# Side-chain changes in a minibinder against a peptidase M41 domain-containing protein

The target is a peptidase M41 domain-containing protein from Mesorhizobium.

Target sequence: MNVASQYLLPSVAHHEAGHAVAAIVLHRQMFDDDRELPAFSSVSIYPDAGDGECGGFVEGTVFYSAQGFTSELKPIFENDMDRHFQRDEAIQEIVACLAGPFAESAFEGYLDPRDMAMNASDGNEGSSDYADAKRIYGELRFLMPRRPRWRRIEDRTARLVLDHWSAIEALAAHLLVKHDLQFDEALTIVAPHLPPMPAATPPERHPQPA

Starting binder: MAKSPEELYKEYDKNIEADPEYSADRAVEKLEEASGEDVEIDGEENEDVDKDKLAEYINKKAREYEAKLAQ

Structure prediction before any mutation:
Amino acid sequence: MNVASQYLLPSVAHHEAGHAVAAIVLHRQMFDDDRELPAFSSVSIYPDAGDGECGGFVEGTVFYSAQGFTSELKPIFENDMDRHFQRDEAIQEIVACLAGPFAESAFEGYLDPRDMAMNASDGNEGSSDYADAKRIYGELRFLMPRRPRWRRIEDRTARLVLDHWSAIEALAAHLLVKHDLQFDEALTIVAPHLPPMPAATPPERHPQPA
Amino acid sequence: MAKSPEELYKEYDKNIEADPEYSADRAVEKLEEASGEDVEIDGEENEDVDKDKLAEYINKKAREYEAKLAQ
């Protein structure tokens, strides 16, 4: 690990912890057991990702259901419940995509909502989480006639990150020590910082604000 | 950069409340929470419109939906 990577690695660790914690939190809105269809398989940071840079990745997330809507084909809905479910998954995927860069921005002290969104689009290199979120947001027009406003999704994401900041810090600190954590390891670190799971809570149509 | 969670919240909320578009979006969200229904406001998907006019329009629609809650 070079000296430049050591200065950037804490920011990357918070970025990936933001993704992972958001995935766990959003998964709890759909499932009553963290380990049933786990939200991801692993979370990793890479002190040397080439060219003196560091990187990270959350592998195996299961929220992204809008991938089939990037084609010219319009979505086919069997009933209103299918439409609402696919809409909610797409919105959750947008939030999960933005939570990484928003957590990184919060770690770096950038808490103006316009600066958070702008800086997150150009954070550490690699796949652009902002571009992925915007692509899914564009695809939402095929799932619903009126999309939630982008600013509301940004605000919801920032609030999710800040509501779970202690979980994000805990996971980031562990990632800086052990650079690759399997889901069960990450959950063990994150769960004590989350509210206890209530018994058999049904999924909600929209996540509530903190 | 080790700000406390409480400091992060206060700074973020202050910045949201200072922005006409973000603060209007929060007002609509509060109305949706109170009514249990999604609030639809025509034209709000055009995010490049005049920000002050958008905020006024959203607040007007929020008052209209508050009147519906009395039913």
């Amino acid at each position: 690990m070079n000296v430049a990577s050591q200065y950037l690695l804490p920011s990357v660790a918070h970025h990936e912890a933001g993704h992972a914690v958001a995935a766990i939190v959003l998964h709890r809105q759909m499932f009553d057991d963290d380990r049933e269809l786990p939200a991801f398989s692993s979370v990793s940071i890479y002190p040397d990702a080439g060219d003196g840079e560091c990187g990270g990745f959350v592998e195996g997330t299961v929220f992204y259901s809008a991938q089939g809507f990037t084609s010219e084909l319009k979505p086919i809905f069997e009933n209103d419940m299918d439409r609402h479910f696919q809409r909610d998954e797409a919105i959750q995927e947008i939030v999960a995509c933005l939570a990484g860069p928003f957590a990184e921005s919060a770690f770096e002290g950038y808490l103006d909502p316009r600066d958070m969104a702008m800086n997150a689009s150009d954070g550490n290199e690699g796949s652009s989480d902002y571009a992925d979120a915007k692509r899914i947001y564009g695809e939402l027009r095929f799932l619903m006639p009126r999309r939630p406003r982008w600013r509301r999704i940004e605000d919801r994401t920032a609030r999710l990150v800040l509501d779970h900041w202690s979980a994000i810090e805990a996971l980031a600190a562990h990632l800086l020590v052990k650079h690759d954590l399997q889901f069960d390891e990450a959950l063990t670190i994150v769960a004590p910082h989350l509210p206890p799971m209530p018994a058999a809570t049904p999924p909600e149509r929209h996540p509530q604000p903190a | 950069m080790a700000k406390s969670p409480e400091e992060l919240y206060k700074e973020y909320d202050k910045n949201i409340e200072a922005d006409p578009e973000y603060s209007a979006d929060r007002a609509v969200e509060k109305l949706e929470e109170a009514s249990g229904e999604d609030v639809e406001i025509d034209g709000e998907e055009n995010e490049d419109v005049d920000k002050d006019k958008l905020a006024e329009y959203i607040n007007k629609k929020a008052r209209e939906y508050e009147a519906k809650l009395a039913q």

None of these binders has been made or assayed, and every structure and binding effect described is a computed prediction.

1. E11P, in the binder's first helix, is predicted to weaken binding relative to the starting design, which remains the current lead. Neither version has a reliable placement on the target, so contacts cannot explain the result. Proline lacks a backbone amide hydrogen and may disrupt the helix.

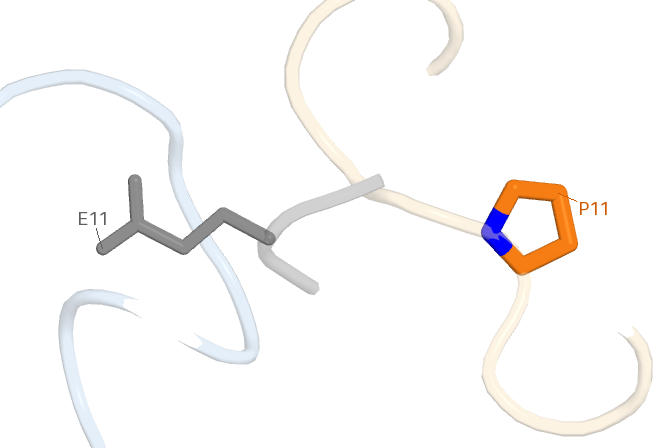
E11P, with the old binder laid onto the new pose, the old side chain gray and the new one orange; target residues, blue in close-ups, are too distant to appear. These views use one predicted model apiece and draw its polar contacts as dashes; the discussion ignores those that don't recur across predictions.

2. N15E also scores below the starting design. It replaces a neutral amide in the first helix with a longer, negatively charged side chain. The binder's position is uncertain before and after, so no particular contact can be blamed.

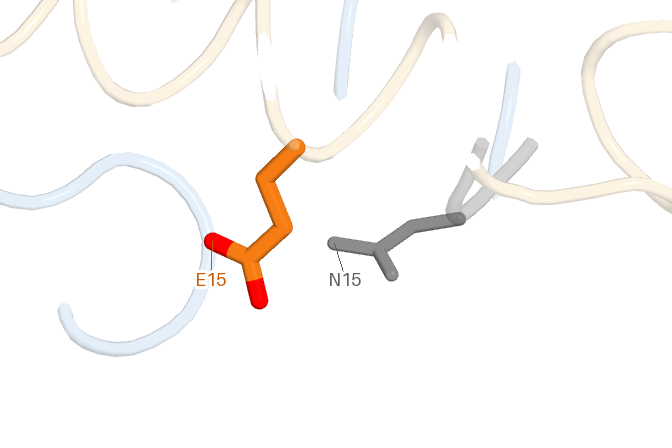
N15E, with the old binder laid onto the new pose and no target residue near enough to draw.

3. With Y12I, predicted binding is weaker. The first helix loses an aromatic ring and a hydroxyl in exchange for a smaller, branched side chain. Either loss could matter, but neither design docks convincingly enough to tell.

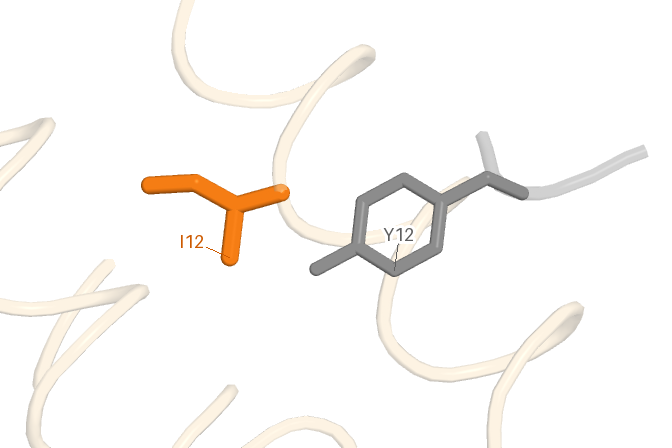
Y12I, with the two binders overlaid and no target residue within drawing range.

4. E44D leaves predicted binding about the same, and the starting design is kept. This binder loop residue retains its charge while shortening by one methylene group. The binding geometry stays unresolved.

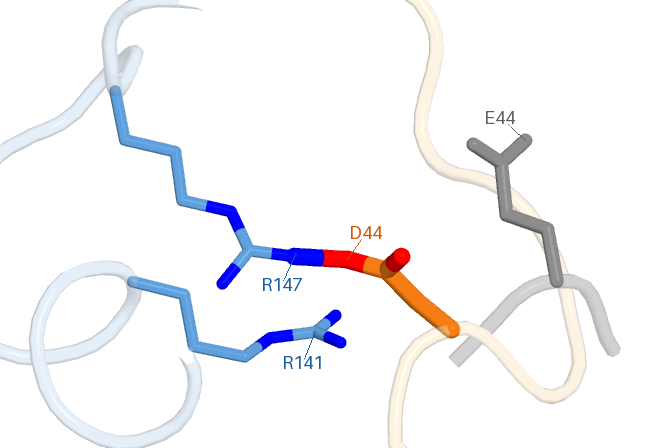
E44D in an overlay of the two binders, beside target R141 and R147.

5. Together, M1V, E21W and E45Y are predicted to weaken binding. They alter the binder's first residue and put aromatic rings in place of acids in the second helix and a loop. Without a dependable model of either complex, the cause is unclear.

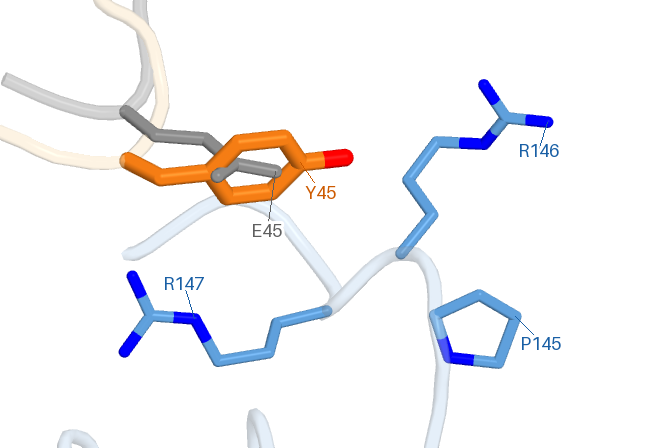
E45Y in an overlay of the two binders, with target P145, R146 and R147.

6. The pair E21K and Y22M scores below the current lead. In the binder's second helix, one change reverses a charge and the other trades a ring for a flexible chain. Placement remains doubtful, and the two effects cannot be separated.

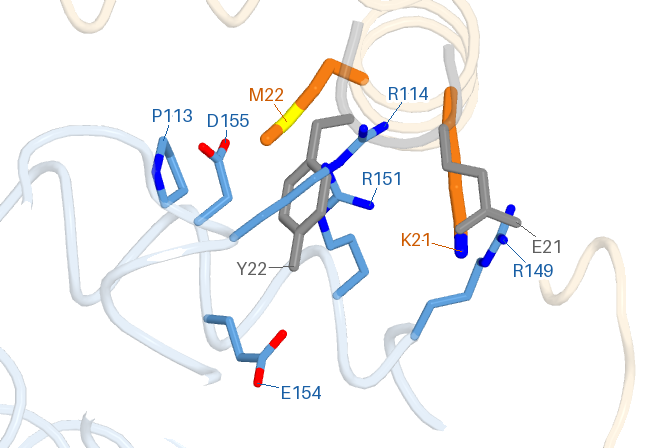
Y22M and E21K, with target P113, R114, R149, R151, E154 and D155.

7. Y12R is predicted to weaken binding, again with no trustworthy contacts to compare. Both isoleucine and arginine fare worse than tyrosine at this first-helix position, which suggests that its ring or hydroxyl is useful.

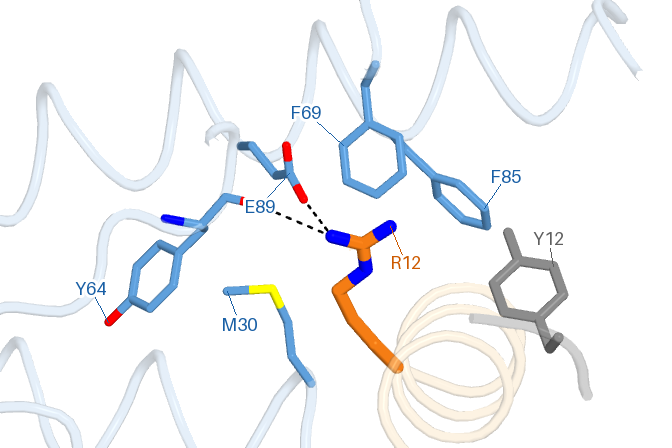
Y12R, with the old binder laid onto the new pose near target M30, Y64, F69, F85 and E89.

8. Predicted binding is weaker when L8F accompanies D42E. The former enlarges a nonpolar side chain in the binder's first helix, and the latter lengthens a loop acid. Neither design settles into a clear orientation, leaving the decline unexplained.

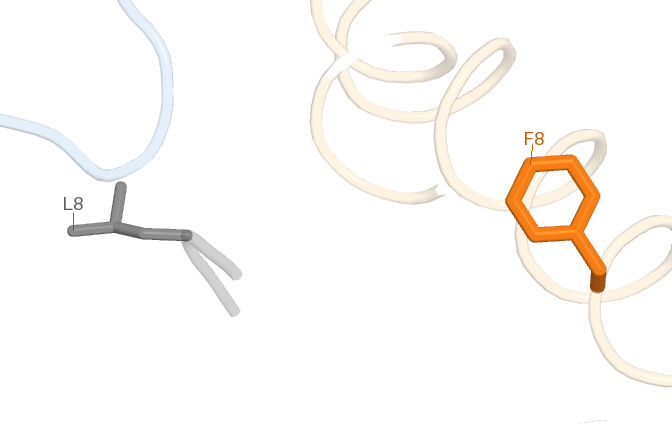
L8F, with the binders overlaid and no target residue close enough to show.

9. The combination of L8V, Y22G and E40W scores below the starting design. Valine and glycine generally suit helices less well than the residues they replace, while tryptophan adds bulk to a binder loop. Less stable helices are one possible cause, but there is no reliable interface to inspect.

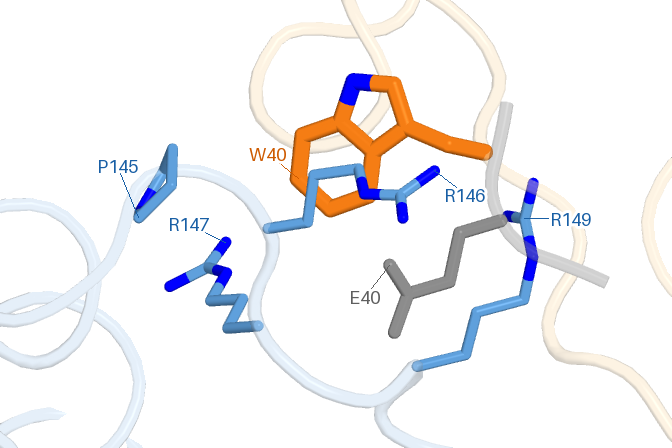
E40W in an overlay of the two binders, with target P145, R146, R147 and R149.

10. E21Q alone is predicted to weaken binding, so the starting design is still the current lead. Docking is uncertain for both. Because glutamine is close to glutamate in size, simply removing the charge at this second-helix position appears not to help.

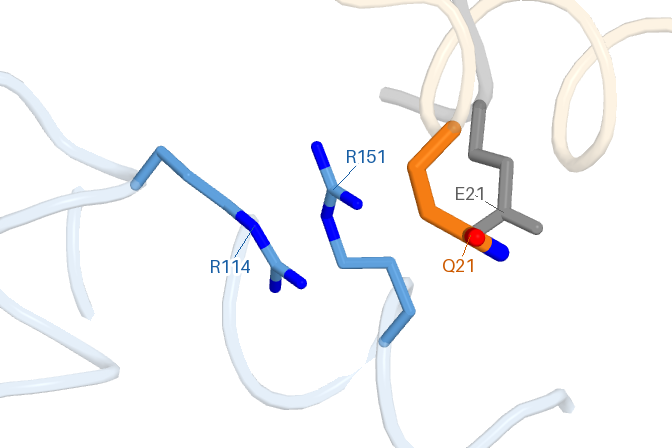
E21Q, with target R114 and R151.

11. With E21V and E33D, predicted binding is far stronger, and this variant becomes the current lead. The binder now takes a well-defined position in which both second-helix changes meet the target: V21 rests against target R151, and D33 forms a salt bridge with target R146. Arginine offers a hydrocarbon stem as well as a charged tip, so a small nonpolar residue and an acid are both plausible partners. Neither change is tried alone, and the gain belongs to the pair.

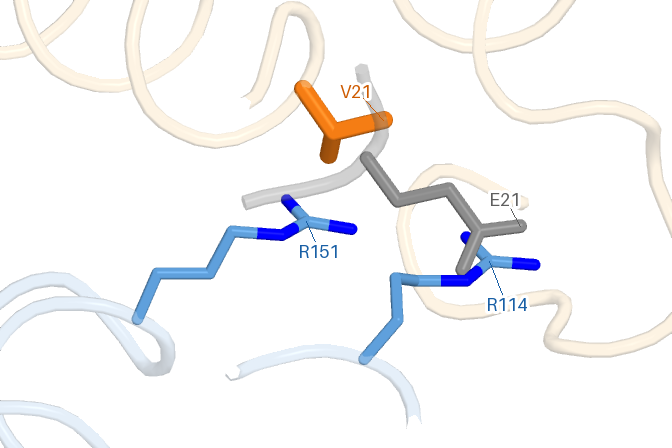
E21V, with the old binder laid onto the new pose beside target R114 and R151.

12. E45D is predicted to strengthen binding and is carried forward. Glutamate at this binder loop position only grazes target Y130, K134 and R151, whereas aspartate makes salt bridges with K134 and R151. Binder E32 also gains a salt bridge to target R146. Since the charge is unchanged, the likely advantage is geometric, with the shorter side chain holding its carboxylate where both basic groups can reach it.

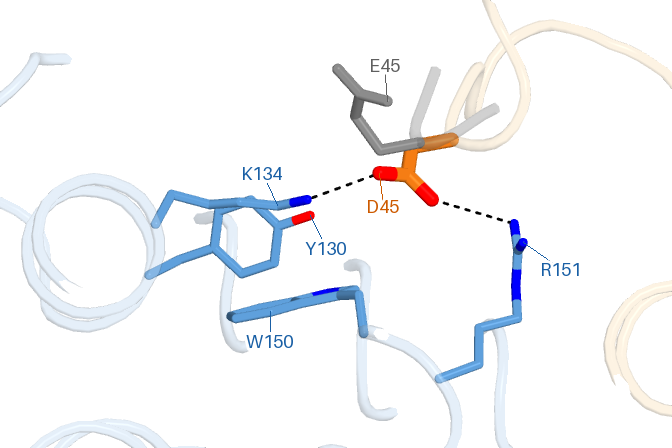
E45D, with target Y130, K134, W150 and R151.

13. The loop changes D38S, E40S and E47F together score above the current lead, and all three are kept. Binder D38 lies against target R146 and hydrogen bonds to the backbone of R147, while S38 merely brushes them. Binder E40 forms salt bridges with target R141 and R147, while S40 has no lasting contact. Binder F47 preserves the backbone hydrogen bond to target R114 and the packing on M118, and adds packing on A117. A ring plausibly suits this nonpolar patch better than an acid does, although the step does not isolate it. The lost salt bridges are evidently dispensable in this combination.

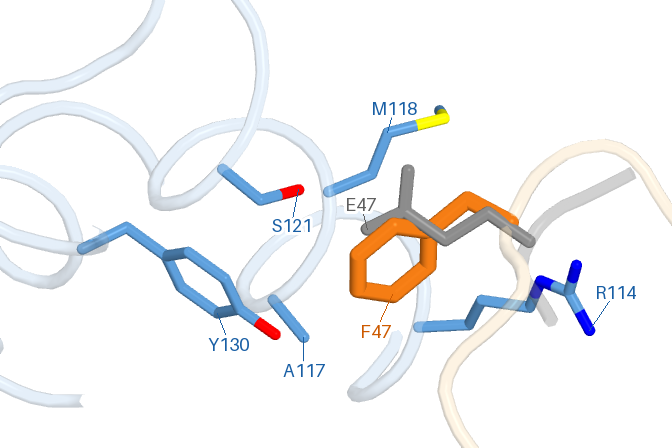
E47F, with target R114, A117, M118, S121 and Y130.

14. D25Q with F47S makes predicted binding far weaker, and neither is kept. In the binder's second helix, Q25 still lies against target R149 and R151 but loses the salt bridges that aspartate makes to both. Binder S47 retains the backbone hydrogen bond to target R114 but gives up the packing on A117 and M118. Elsewhere, binder Y22 loses its contacts with target P113 and E154 and meets D155, binder E32 stops packing against target R149, and binder D45 picks up target W150. The loss of charge pairing, of nonpolar packing or of both could account for the drop.

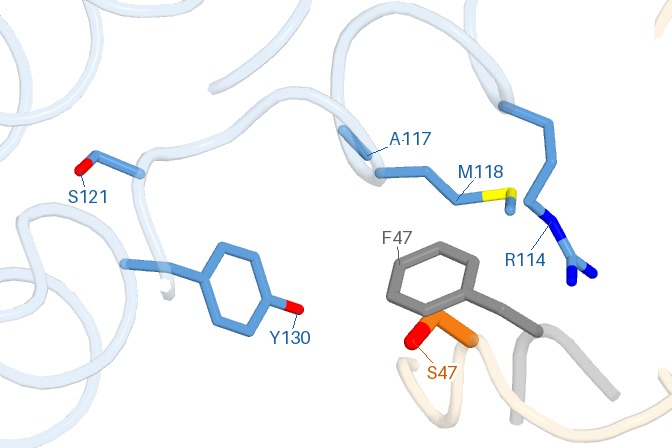
F47S, with target R114, A117, M118, S121 and Y130.

15. A variant carrying I16V, Y22S and F47E scores far below the current lead and is set aside. In the first helix, V16 keeps isoleucine's contact with target P113 but loses D155. Binder S22 only skims target P113 and R114, whereas tyrosine sits against P113 and R151 and hydrogen bonds to E154. The binder also shifts: its E47 leaves the target's A117 and M118 patch for salt bridges with R83 and R87 and a hydrogen bond to H84, and its Y9 loses a hydrogen bond to target R159. The new interactions seem unable to repay these losses, even though binder D19 and R26 move away from like charges on the target.

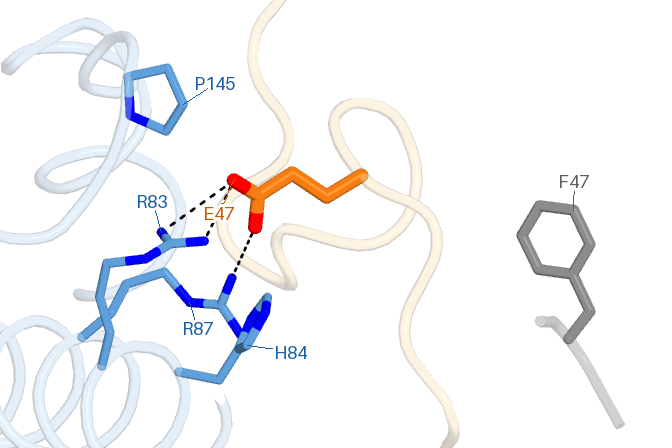
F47E, with the old binder laid onto the new pose near target R83, H84, R87 and P145.

16. P5D, E32D and F47A are together predicted to weaken binding greatly, so the current lead stands. In that lead, first-helix P5 rests on target W165, second-helix E32 forms salt bridges with target R146 and R149, and loop F47 covers target A117 and M118. The variant can no longer be placed reliably. Disturbing three separate contact areas at once may be the reason, but their individual shares are unknown.

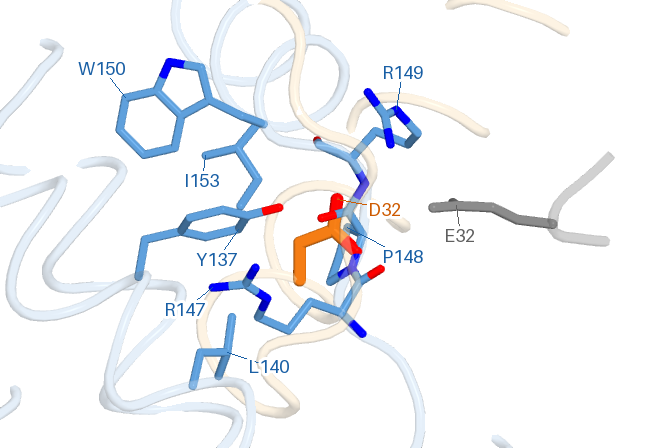
E32D, with the variant laid onto the earlier pose among target Y137, L140, R147, P148, R149, W150 and I153.

17. Predicted binding is far weaker with E44W, which is not adopted. Binder loop residue E44 makes a salt bridge with target R149 and a backbone hydrogen bond to R151. Tryptophan makes neither and instead lies against target Y130, with the binder in a different orientation. As this is the only change, the missing charge or the added bulk probably unseats the loop.

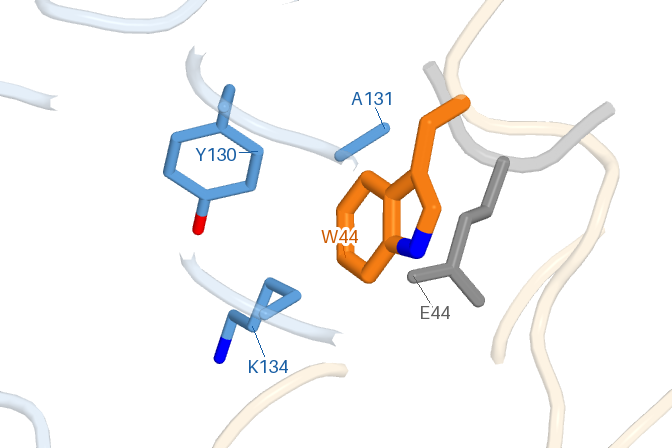
E44W, with the old binder laid onto the new pose beside target Y130, A131 and K134.

The best design overall is the one from step 13, carrying E21V, E33D, D38S, E40S, E45D and E47F. Its predicted binding is far stronger than that of the start, and its interface is modelled with confidence.

Final binder: MAKSPEELYKEYDKNIEADPVYSADRAVEKLEDASGESVSIDGEDNFDVDKDKLAEYINKKAREYEAKLAQ

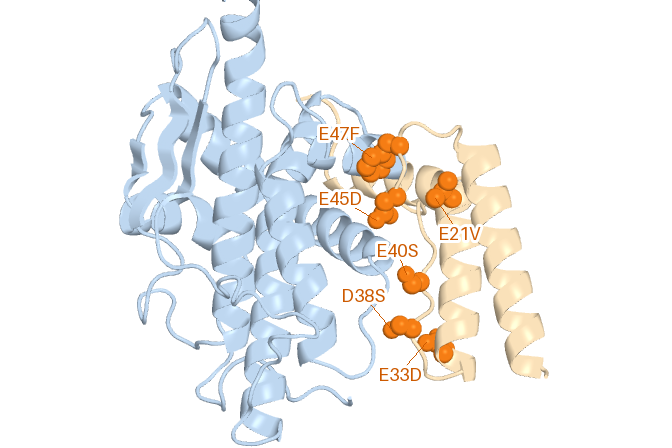
The whole final complex, with the target pale blue, the binder pale orange and the side chains that differ from the start as orange spheres.

The predictions favor a binder that presents acids to the target's basic residues K134, R146, R149, R151 and R152. Binder D25, E29, E32, D33, E44 and D45 supply these salt bridges. Single changes support aspartate over glutamate at position 45 and glutamate over tryptophan at 44. The case for the other acids rests on modelled contacts or combined changes.

The predictions also favor nonpolar packing around those charges: a small hydrophobic residue at binder position 21 against target R151, tyrosine at 22 against target P113 and R151, and phenylalanine at 47 over target A117 and M118. These preferences come largely from steps with several changes. Along the binder's first helix, P5, L8, Y9, Y12 and I16 cover a target surface that includes L111, P113, L162 and W165. Binder Y12 both packs there and hydrogen bonds to target D155, which may explain why its replacements score lower.

The changes to avoid, on these predictions, are proline within the first helix, a bulky uncharged residue at position 44, and combinations that remove the rings at 22 or 47 or neutralize D25. Salt bridges appear to matter according to where they sit, since the best design does without those at position 40, and new ones at 47 do not rescue a variant that has lost its packing.